The surface in question on this Corynebacterium acyl carrier protein is one helix and the loop after it, where exposed leucines lie among charged side chains. A 67-residue minibinder covered it using two helices. All structures and binding effects described here were computed, and none was measured.

Target sequence: MSQLGEQLARALGAQPAASEEPEDTSDTRTQITRLIARVKDMDREAVDVDADFREDLGFSRLELLELALRVEQATGLQVGDEDAFTFSTAAEVIAAVDKQNRAQ

Starting binder: SPEKEEKEEEFIKKLFEFFPKAREAVEEAAAGLDEETREKILQSFHFLSRKMMLHLVPQFKPAMAAQ

Predicted starting complex, target first:
Amino acid sequence: MSQLGEQLARALGAQPAASEEPEDTSDTRTQITRLIARVKDMDREAVDVDADFREDLGFSRLELLELALRVEQATGLQVGDEDAFTFSTAAEVIAAVDKQNRAQ
Amino acid sequence: SPEKEEKEEEFIKKLFEFFPKAREAVEEAAAGLDEETREKILQSFHFLSRKMMLHLVPQFKPAMAAQ
Repeated sequence: MSQLGEQLARALGAQPAASEEPEDTSDTRTQITRLIARVKDMDREAVDVDADFREDLGFSRLELLELALRVEQATGLQVGDEDAFTFSTAAEVIAAVDKQNRAQ
Repeated sequence: SPEKEEKEEEFIKKLFEFFPKAREAVEEAAAGLDEETREKILQSFHFLSRKMMLHLVPQFKPAMAAQ
């Protein structure tokens, strides 16, 4: 039992989160789905990247604004400022971030 | 709920009425400075505005996440 308990504890919180990861070992998809999961308070593994933010995932306009702000802070990508939301799905955000990263 | 969504949209509307006007005021106040300094000031104001919004938005969200 304690071996299994140790595995579980490791999965839940043993990552050495803190120290500067030299760069982000997470790919863009993982990064973006983590932000989505934070804003919508859902399990990251449950985020369907092809689902529509409003119609399928139930994002409010305020939640989309929060997501846009968090994405910009994490990646530098300016998504939908003003009052227009420019992306319908996580896949679109991921593609935009990847495109930005290639251009640099 | 419709009432909650309406209040959220009103809040968003106020953010995007306030911050562009504040940016205009900053542009005006910086109008006598050289272009490089003016650009840095406006860029700093942009990042400050986004950080302020990110601080305000979660406090406005109802504590909704299903428990």

In the starting model, binder F11, I12, V57 and F60 gathered around target L62, while binder M53 and L54 covered target L69. Mutations below are always in the binder, and each mutant was compared with the baseline, meaning the best design up to that point.

E8K+K51F+A66F was strongly disfavored by the calculation. Binder E8 had hydrogen-bonded to target S60 and touched L62, binder K51 had only grazed target Q73, and binder A66 had no regular partner. The mutant could not be placed reliably on the target, so the damage could not be traced to any one mutation.

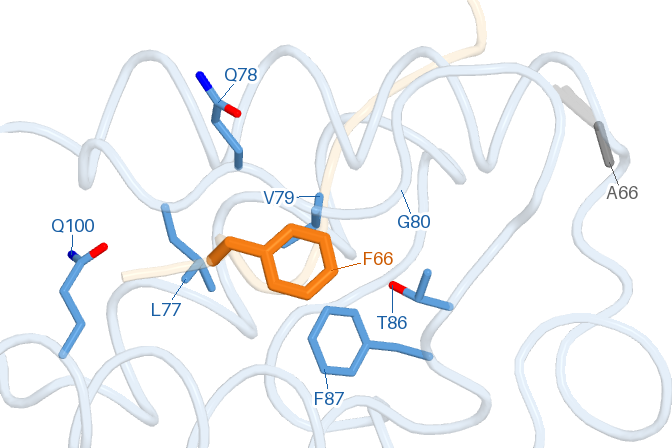
A66F overlaid on the earlier pose near target L77 to G80, T86 and F87, with the old side chain in gray, the new one in orange and target residues in blue. These views use one predicted model apiece and draw its polar contacts as dashes; the text follows the consensus of the predictions, so the two can differ.

T37I left the prediction essentially unchanged. Neither side chain at this helix 2 position engaged the target consistently. Binder L54 picked up a contact with target Q73, but the starting design remained the baseline.

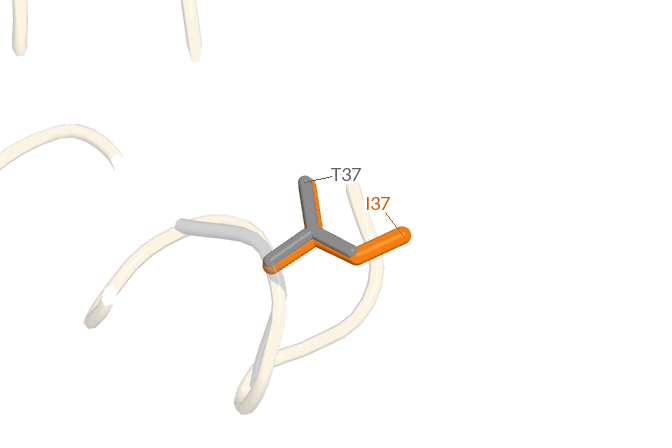
T37I, with the old binder overlaid on the new pose and no target residue close enough to draw.

E5R+P20G+E35P was favored by the calculation and became the baseline. None of these positions held a lasting target contact before or after, so the contacts did not explain the gain. Removing two acidic groups might suit an acidic target, and moving a proline might alter the helices, but neither idea was tested separately.

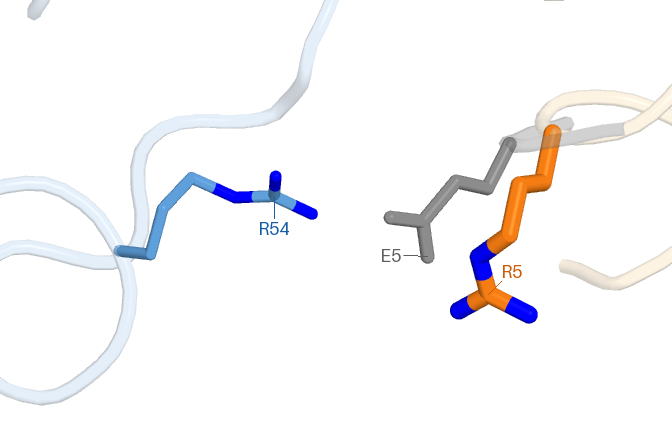
E5R, shown with target R54.

The calculation heavily disfavored R5E+A22P+P35E. It restored both glutamates and put a proline into helix 1, all at positions outside the regular contacts, and no dependable complex emerged. Since the starting design had carried those glutamates, a helix disrupted by binder P22 was the natural suspect, though an unproven one.

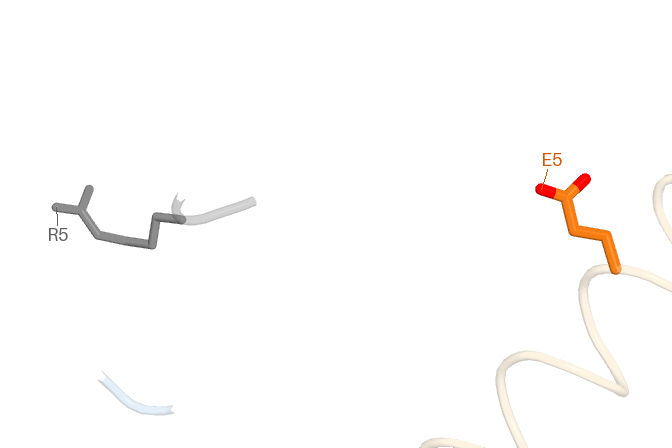
R5E overlaid on the earlier pose, with no target residue within drawing range.

E9L+F47I+L54N was also strongly disfavored, and its binding mode was uncertain. Binder E9 had formed a salt bridge with target R61, which leucine cannot do. Binder L54 had rested against target L69 and R70, where a shorter, polar asparagine would offer less hydrophobic cover. Binder F47 had no persistent target partner.

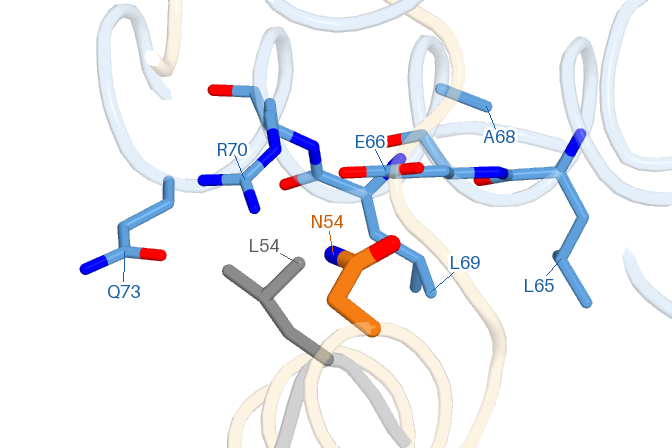
L54N overlaid on the earlier pose among target L65, E66, L69, R70 and Q73.

M53Y+L54F+P58D was disfavored by a wide margin and yielded no trustworthy pose. Both binder residues covering target L69, M53 and L54, became aromatics, which may have crowded that patch. Binder P58 had brushed target E66 and R70, so the aspartate may also have met repulsion from E66.

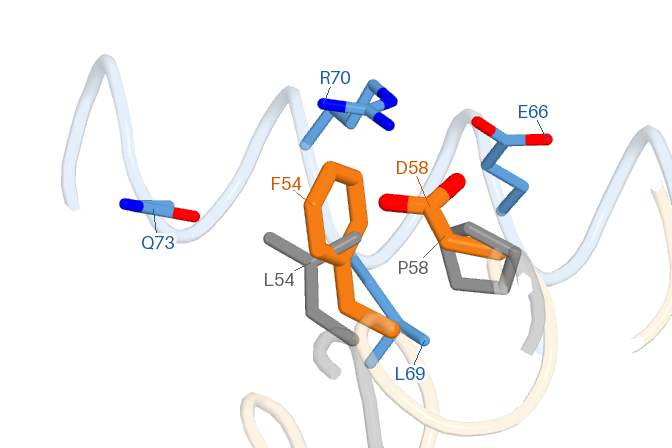
L54F and P58D overlaid on the earlier pose beside target E66, L69, R70 and Q73.

F18E, on its own, was strongly disfavored. Binder F18 in helix 1 had made no sustained contact with the target, yet without it the complex could not be modelled with confidence. The phenylalanine probably supported the binder's own fold, a job that a charged side chain does poorly.

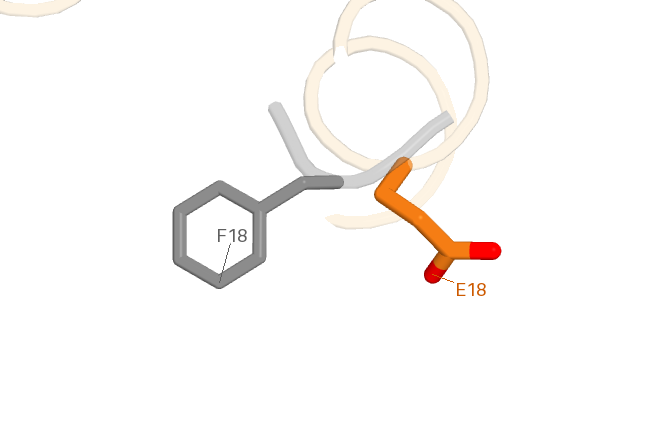
F18E overlaid on the earlier pose, with no target residue nearby to draw.

H46R was neither favored nor disfavored. Binder H46 had hydrogen-bonded to target E72, whereas the longer, charged arginine formed a salt bridge with it and reached the backbone of target V79. Elsewhere, binder E8 gained a hydrogen bond to target S60, and binder K61 lost touch with target L62. The changes brought no net benefit, and the mutation was not kept.

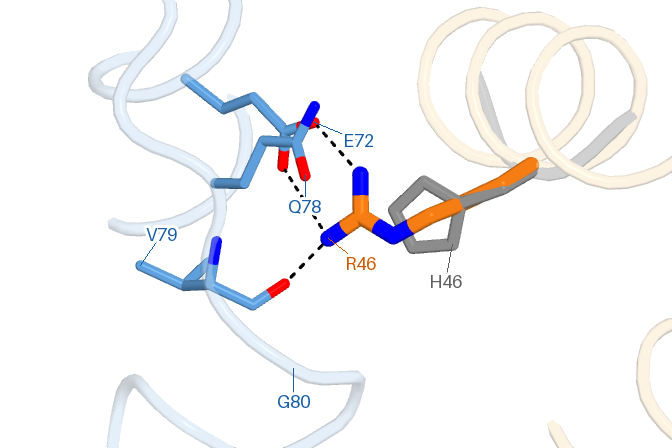
H46R with target E72, Q78, V79 and G80, the old binder overlaid on the new pose.

The calculation strongly disfavored E8P+F47Y+R50K, leaving its placement unresolved. Binder R50 had lain across target L69 while hydrogen-bonding to the G80 backbone and pairing with D81. Lysine keeps the charge but lacks arginine's broad hydrogen-bonding head. Proline at binder position 8, which had touched target L62, could just as well have distorted helix 1, and the role of F47Y was unclear.

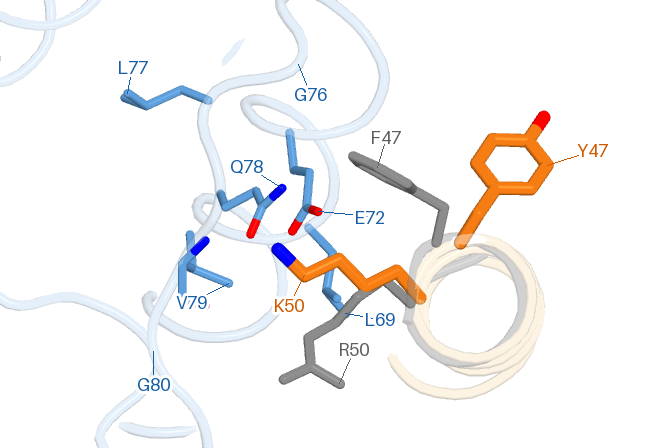
R50K and F47Y overlaid on the earlier pose near target L69, E72 and G76 to G80.

E9D+H46R+P62A was favored and took over as the baseline. Binder D9 kept the salt bridge to target R61, though not the packing of the longer glutamate. Binder R46 went beyond histidine's hydrogen bond, pairing with target E72 and D81, leaning on Q78 and bonding to the V79 backbone. Binder position 62 stayed out of contact, and binder V57 lost target L65. Because H46R alone had been neutral, the gain seemed to require one or both of the accompanying mutations.

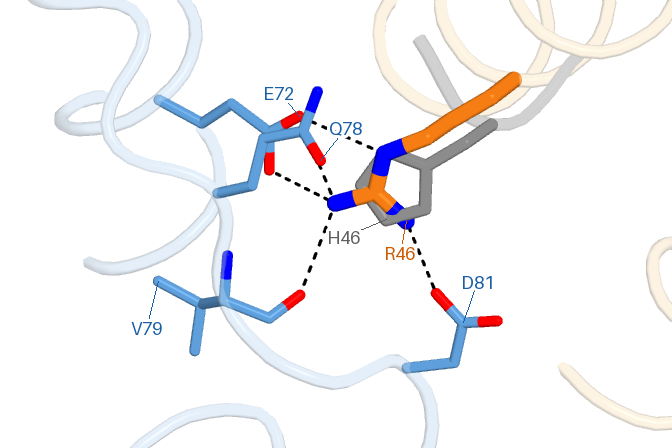
H46R, shown with target E72, Q78, V79 and D81.

F11N was sharply disfavored by the calculation. Binder F11 had pressed against target L62, and the asparagine held no contact in its place. Binder V57 regained target L65, which did not compensate. This single mutation suggested that the exposed L62 needs a large hydrophobic neighbor here, although F11 may have stabilized the binder too.

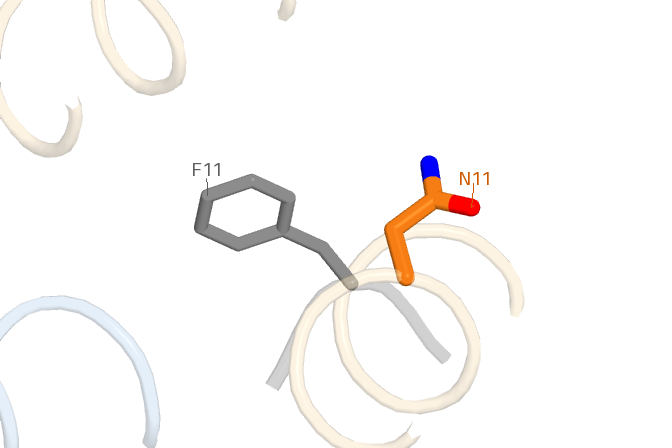
F11N, with the old binder overlaid on the new pose and no target residue close enough to show.

E8L+F11L+L54N was strongly disfavored as well, with no convincing complex. Binder E8 and F11 had both touched target L62, and binder L54 had spanned target L69, R70 and Q73. Both leucine patches were therefore disturbed together. L54N had again appeared in a poor mutant, but again in company.

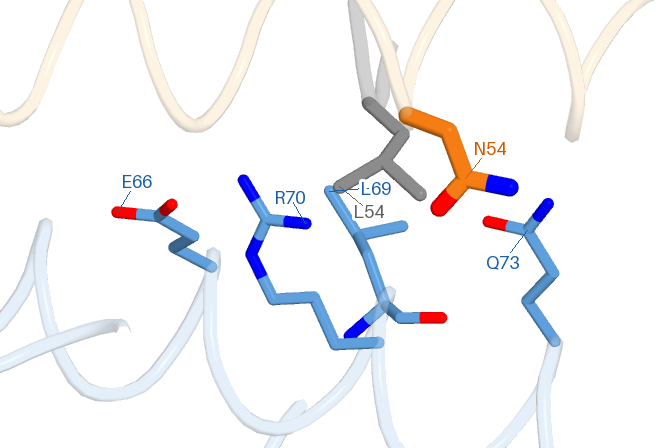
L54N overlaid on the earlier pose next to target E66, L69, R70 and Q73.

F16H came out level with the baseline and was not adopted. Binder F16 had nestled against target L65, D81 and E82. Histidine traded that for a hydrogen bond to the E82 backbone, while binder K61 lost its contact with target L62. Where the hydrophobic patch meets the acidic loop, a polar ring was apparently an acceptable alternative.

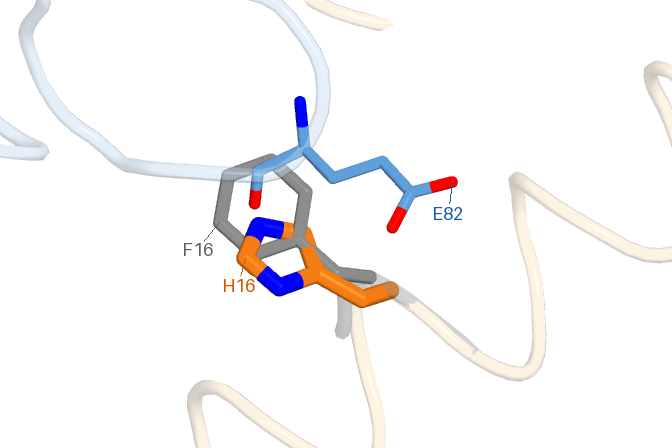
F16H with target E82, the old binder overlaid on the new pose.

I12P+Q43Y+R50E was heavily disfavored and could not be positioned with any certainty. Binder I12 had contacted target R61, L62 and L65, and proline there risked kinking helix 1. Binder R50 had covered target L69 and paired with E72 and D81, so glutamate would set like charges together. Binder Q43 had only skimmed target Q78, making it the less obvious suspect.

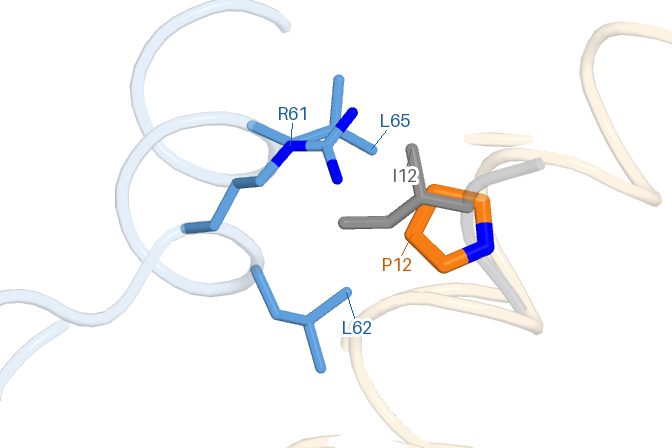
I12P overlaid on the earlier pose beside target R61, L62 and L65.

E8R+F16M+F60Y was disfavored by the calculation, though not drastically. Binder R8 and Y60 still touched target L62. Binder M16 kept target L65 and E82 but lost D81, and binder V57 gained target L65 and L69. With so much preserved, the contacts gave no clear explanation. A positive charge near target R61 or a hydroxyl beside target L62 might have been costly.

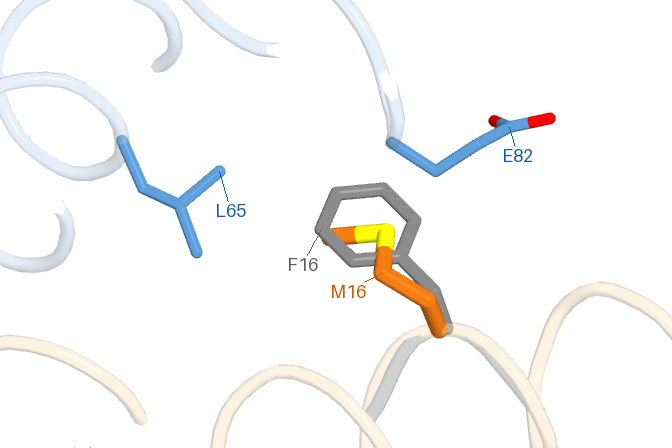
F16M with target L65 and E82, the old binder overlaid on the new pose.

The calculation favored K61R, which became the baseline. Binder K61 had touched target L62 and paired with E66. Arginine kept both and added a salt bridge to target E63 and a hydrogen bond to the V39 backbone, plausibly because its guanidinium can serve several acceptors at once. Elsewhere, binder Q43 bonded to target Q78 and binder V57 gained target L65 and L69, while binder R50 lost its pairing with target E72.

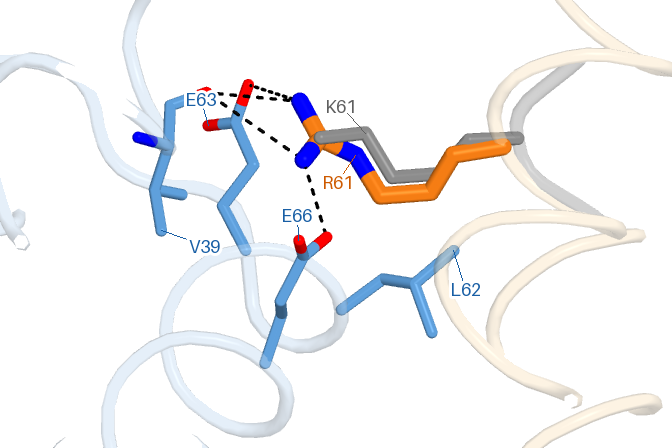
K61R, shown with target V39, L62, E63 and E66.

P58L was favored too, and was carried forward. Both proline and leucine lay against target E66, so the position gained no new partner. Leucine suits a helix better and may have let helix 2 settle differently. Binder F16 and R50 both recovered contact with target D81, whereas binder L54 lost target Q73 and binder V57 lost target L69.

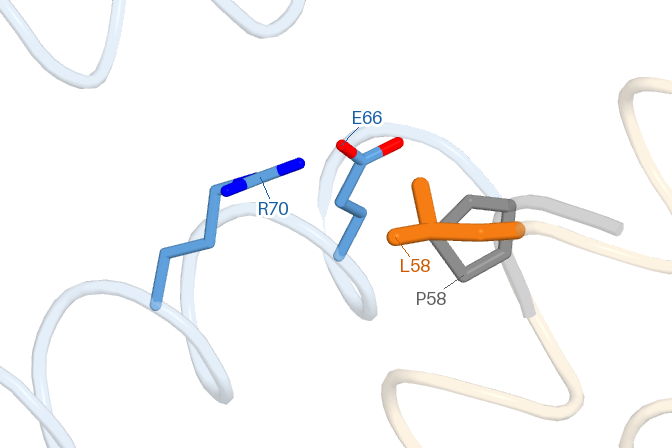
P58L with target E66 and R70, the old binder overlaid on the new pose.

F16L+L48M+L54P was strongly disfavored, and no reliable pose was found. Binder F16 had contacted target L65 and D81, and binder L48 had just reached target L12. The likeliest problem was proline at binder position 54, which would both interrupt helix 2 and remove the leucine resting on target L69 and R70.

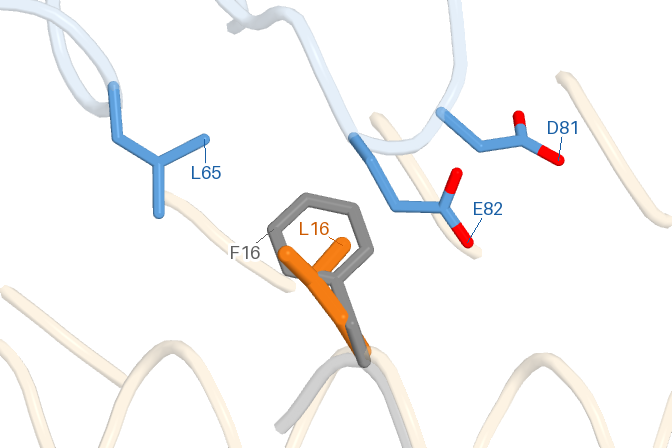
F16L overlaid on the earlier pose near target L65, D81 and E82.

R61K made no appreciable difference to the prediction, so the arginine stayed. Lysine retained the salt bridge to target E66 but gave up target E63, L62 and the V39 backbone. This tempered the earlier K61R result: with binder L58 present, arginine's extra contacts brought no clear advantage.

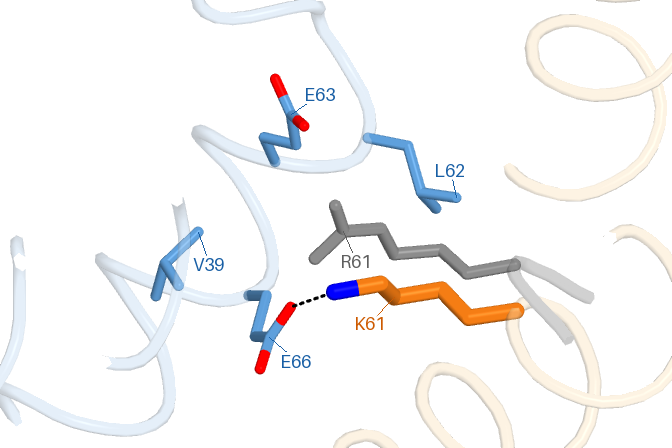
R61K, shown with target V39, L62, E63 and E66.

The best design overall was the one obtained with P58L, carrying E5R+E9D+P20G+E35P+H46R+P58L+K61R+P62A. The calculation strongly favored it over the start and modelled its interface with confidence.

Final binder: SPEKREKEDEFIKKLFEFFGKAREAVEEAAAGLDPETREKILQSFRFLSRKMMLHLVLQFRAAMAAQ

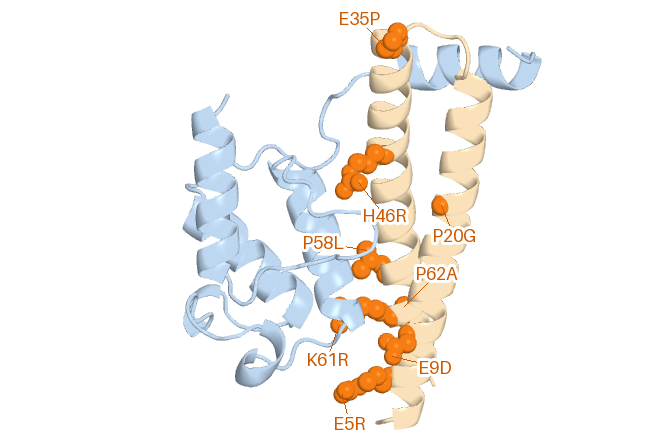
The final complex, with the target in pale blue, the binder in pale orange and side chains that differ from the start as orange spheres.

Taken together, the predictions favored hydrophobic cover for the target's leucines: binder F11, I12, V57 and F60 around target L62, binder I12, F16 and V57 on L65, and binder M53 and L54 on L69. The evidence was most direct for F11, while binder position 16 tolerated histidine. Binder I41 and S44 extended the final interface to target A9 and L12.

Around that core, the favored designs matched charges. They set an acid at binder position 9 against target R61, arginines at binder 46 and 50 against target E72 and D81, and arginine or lysine at binder 61 against target E66. Leucine was preferred to proline at binder 58.

The predictions argued against asparagine at binder 11 and against an acid in place of binder F18, even though that residue lay outside the interface. More tentatively, since these came only in combined mutants, they disfavored prolines at binder 8, 12, 22 or 54, polar or aromatic replacements for binder L54, and acids facing the target's acidic rim.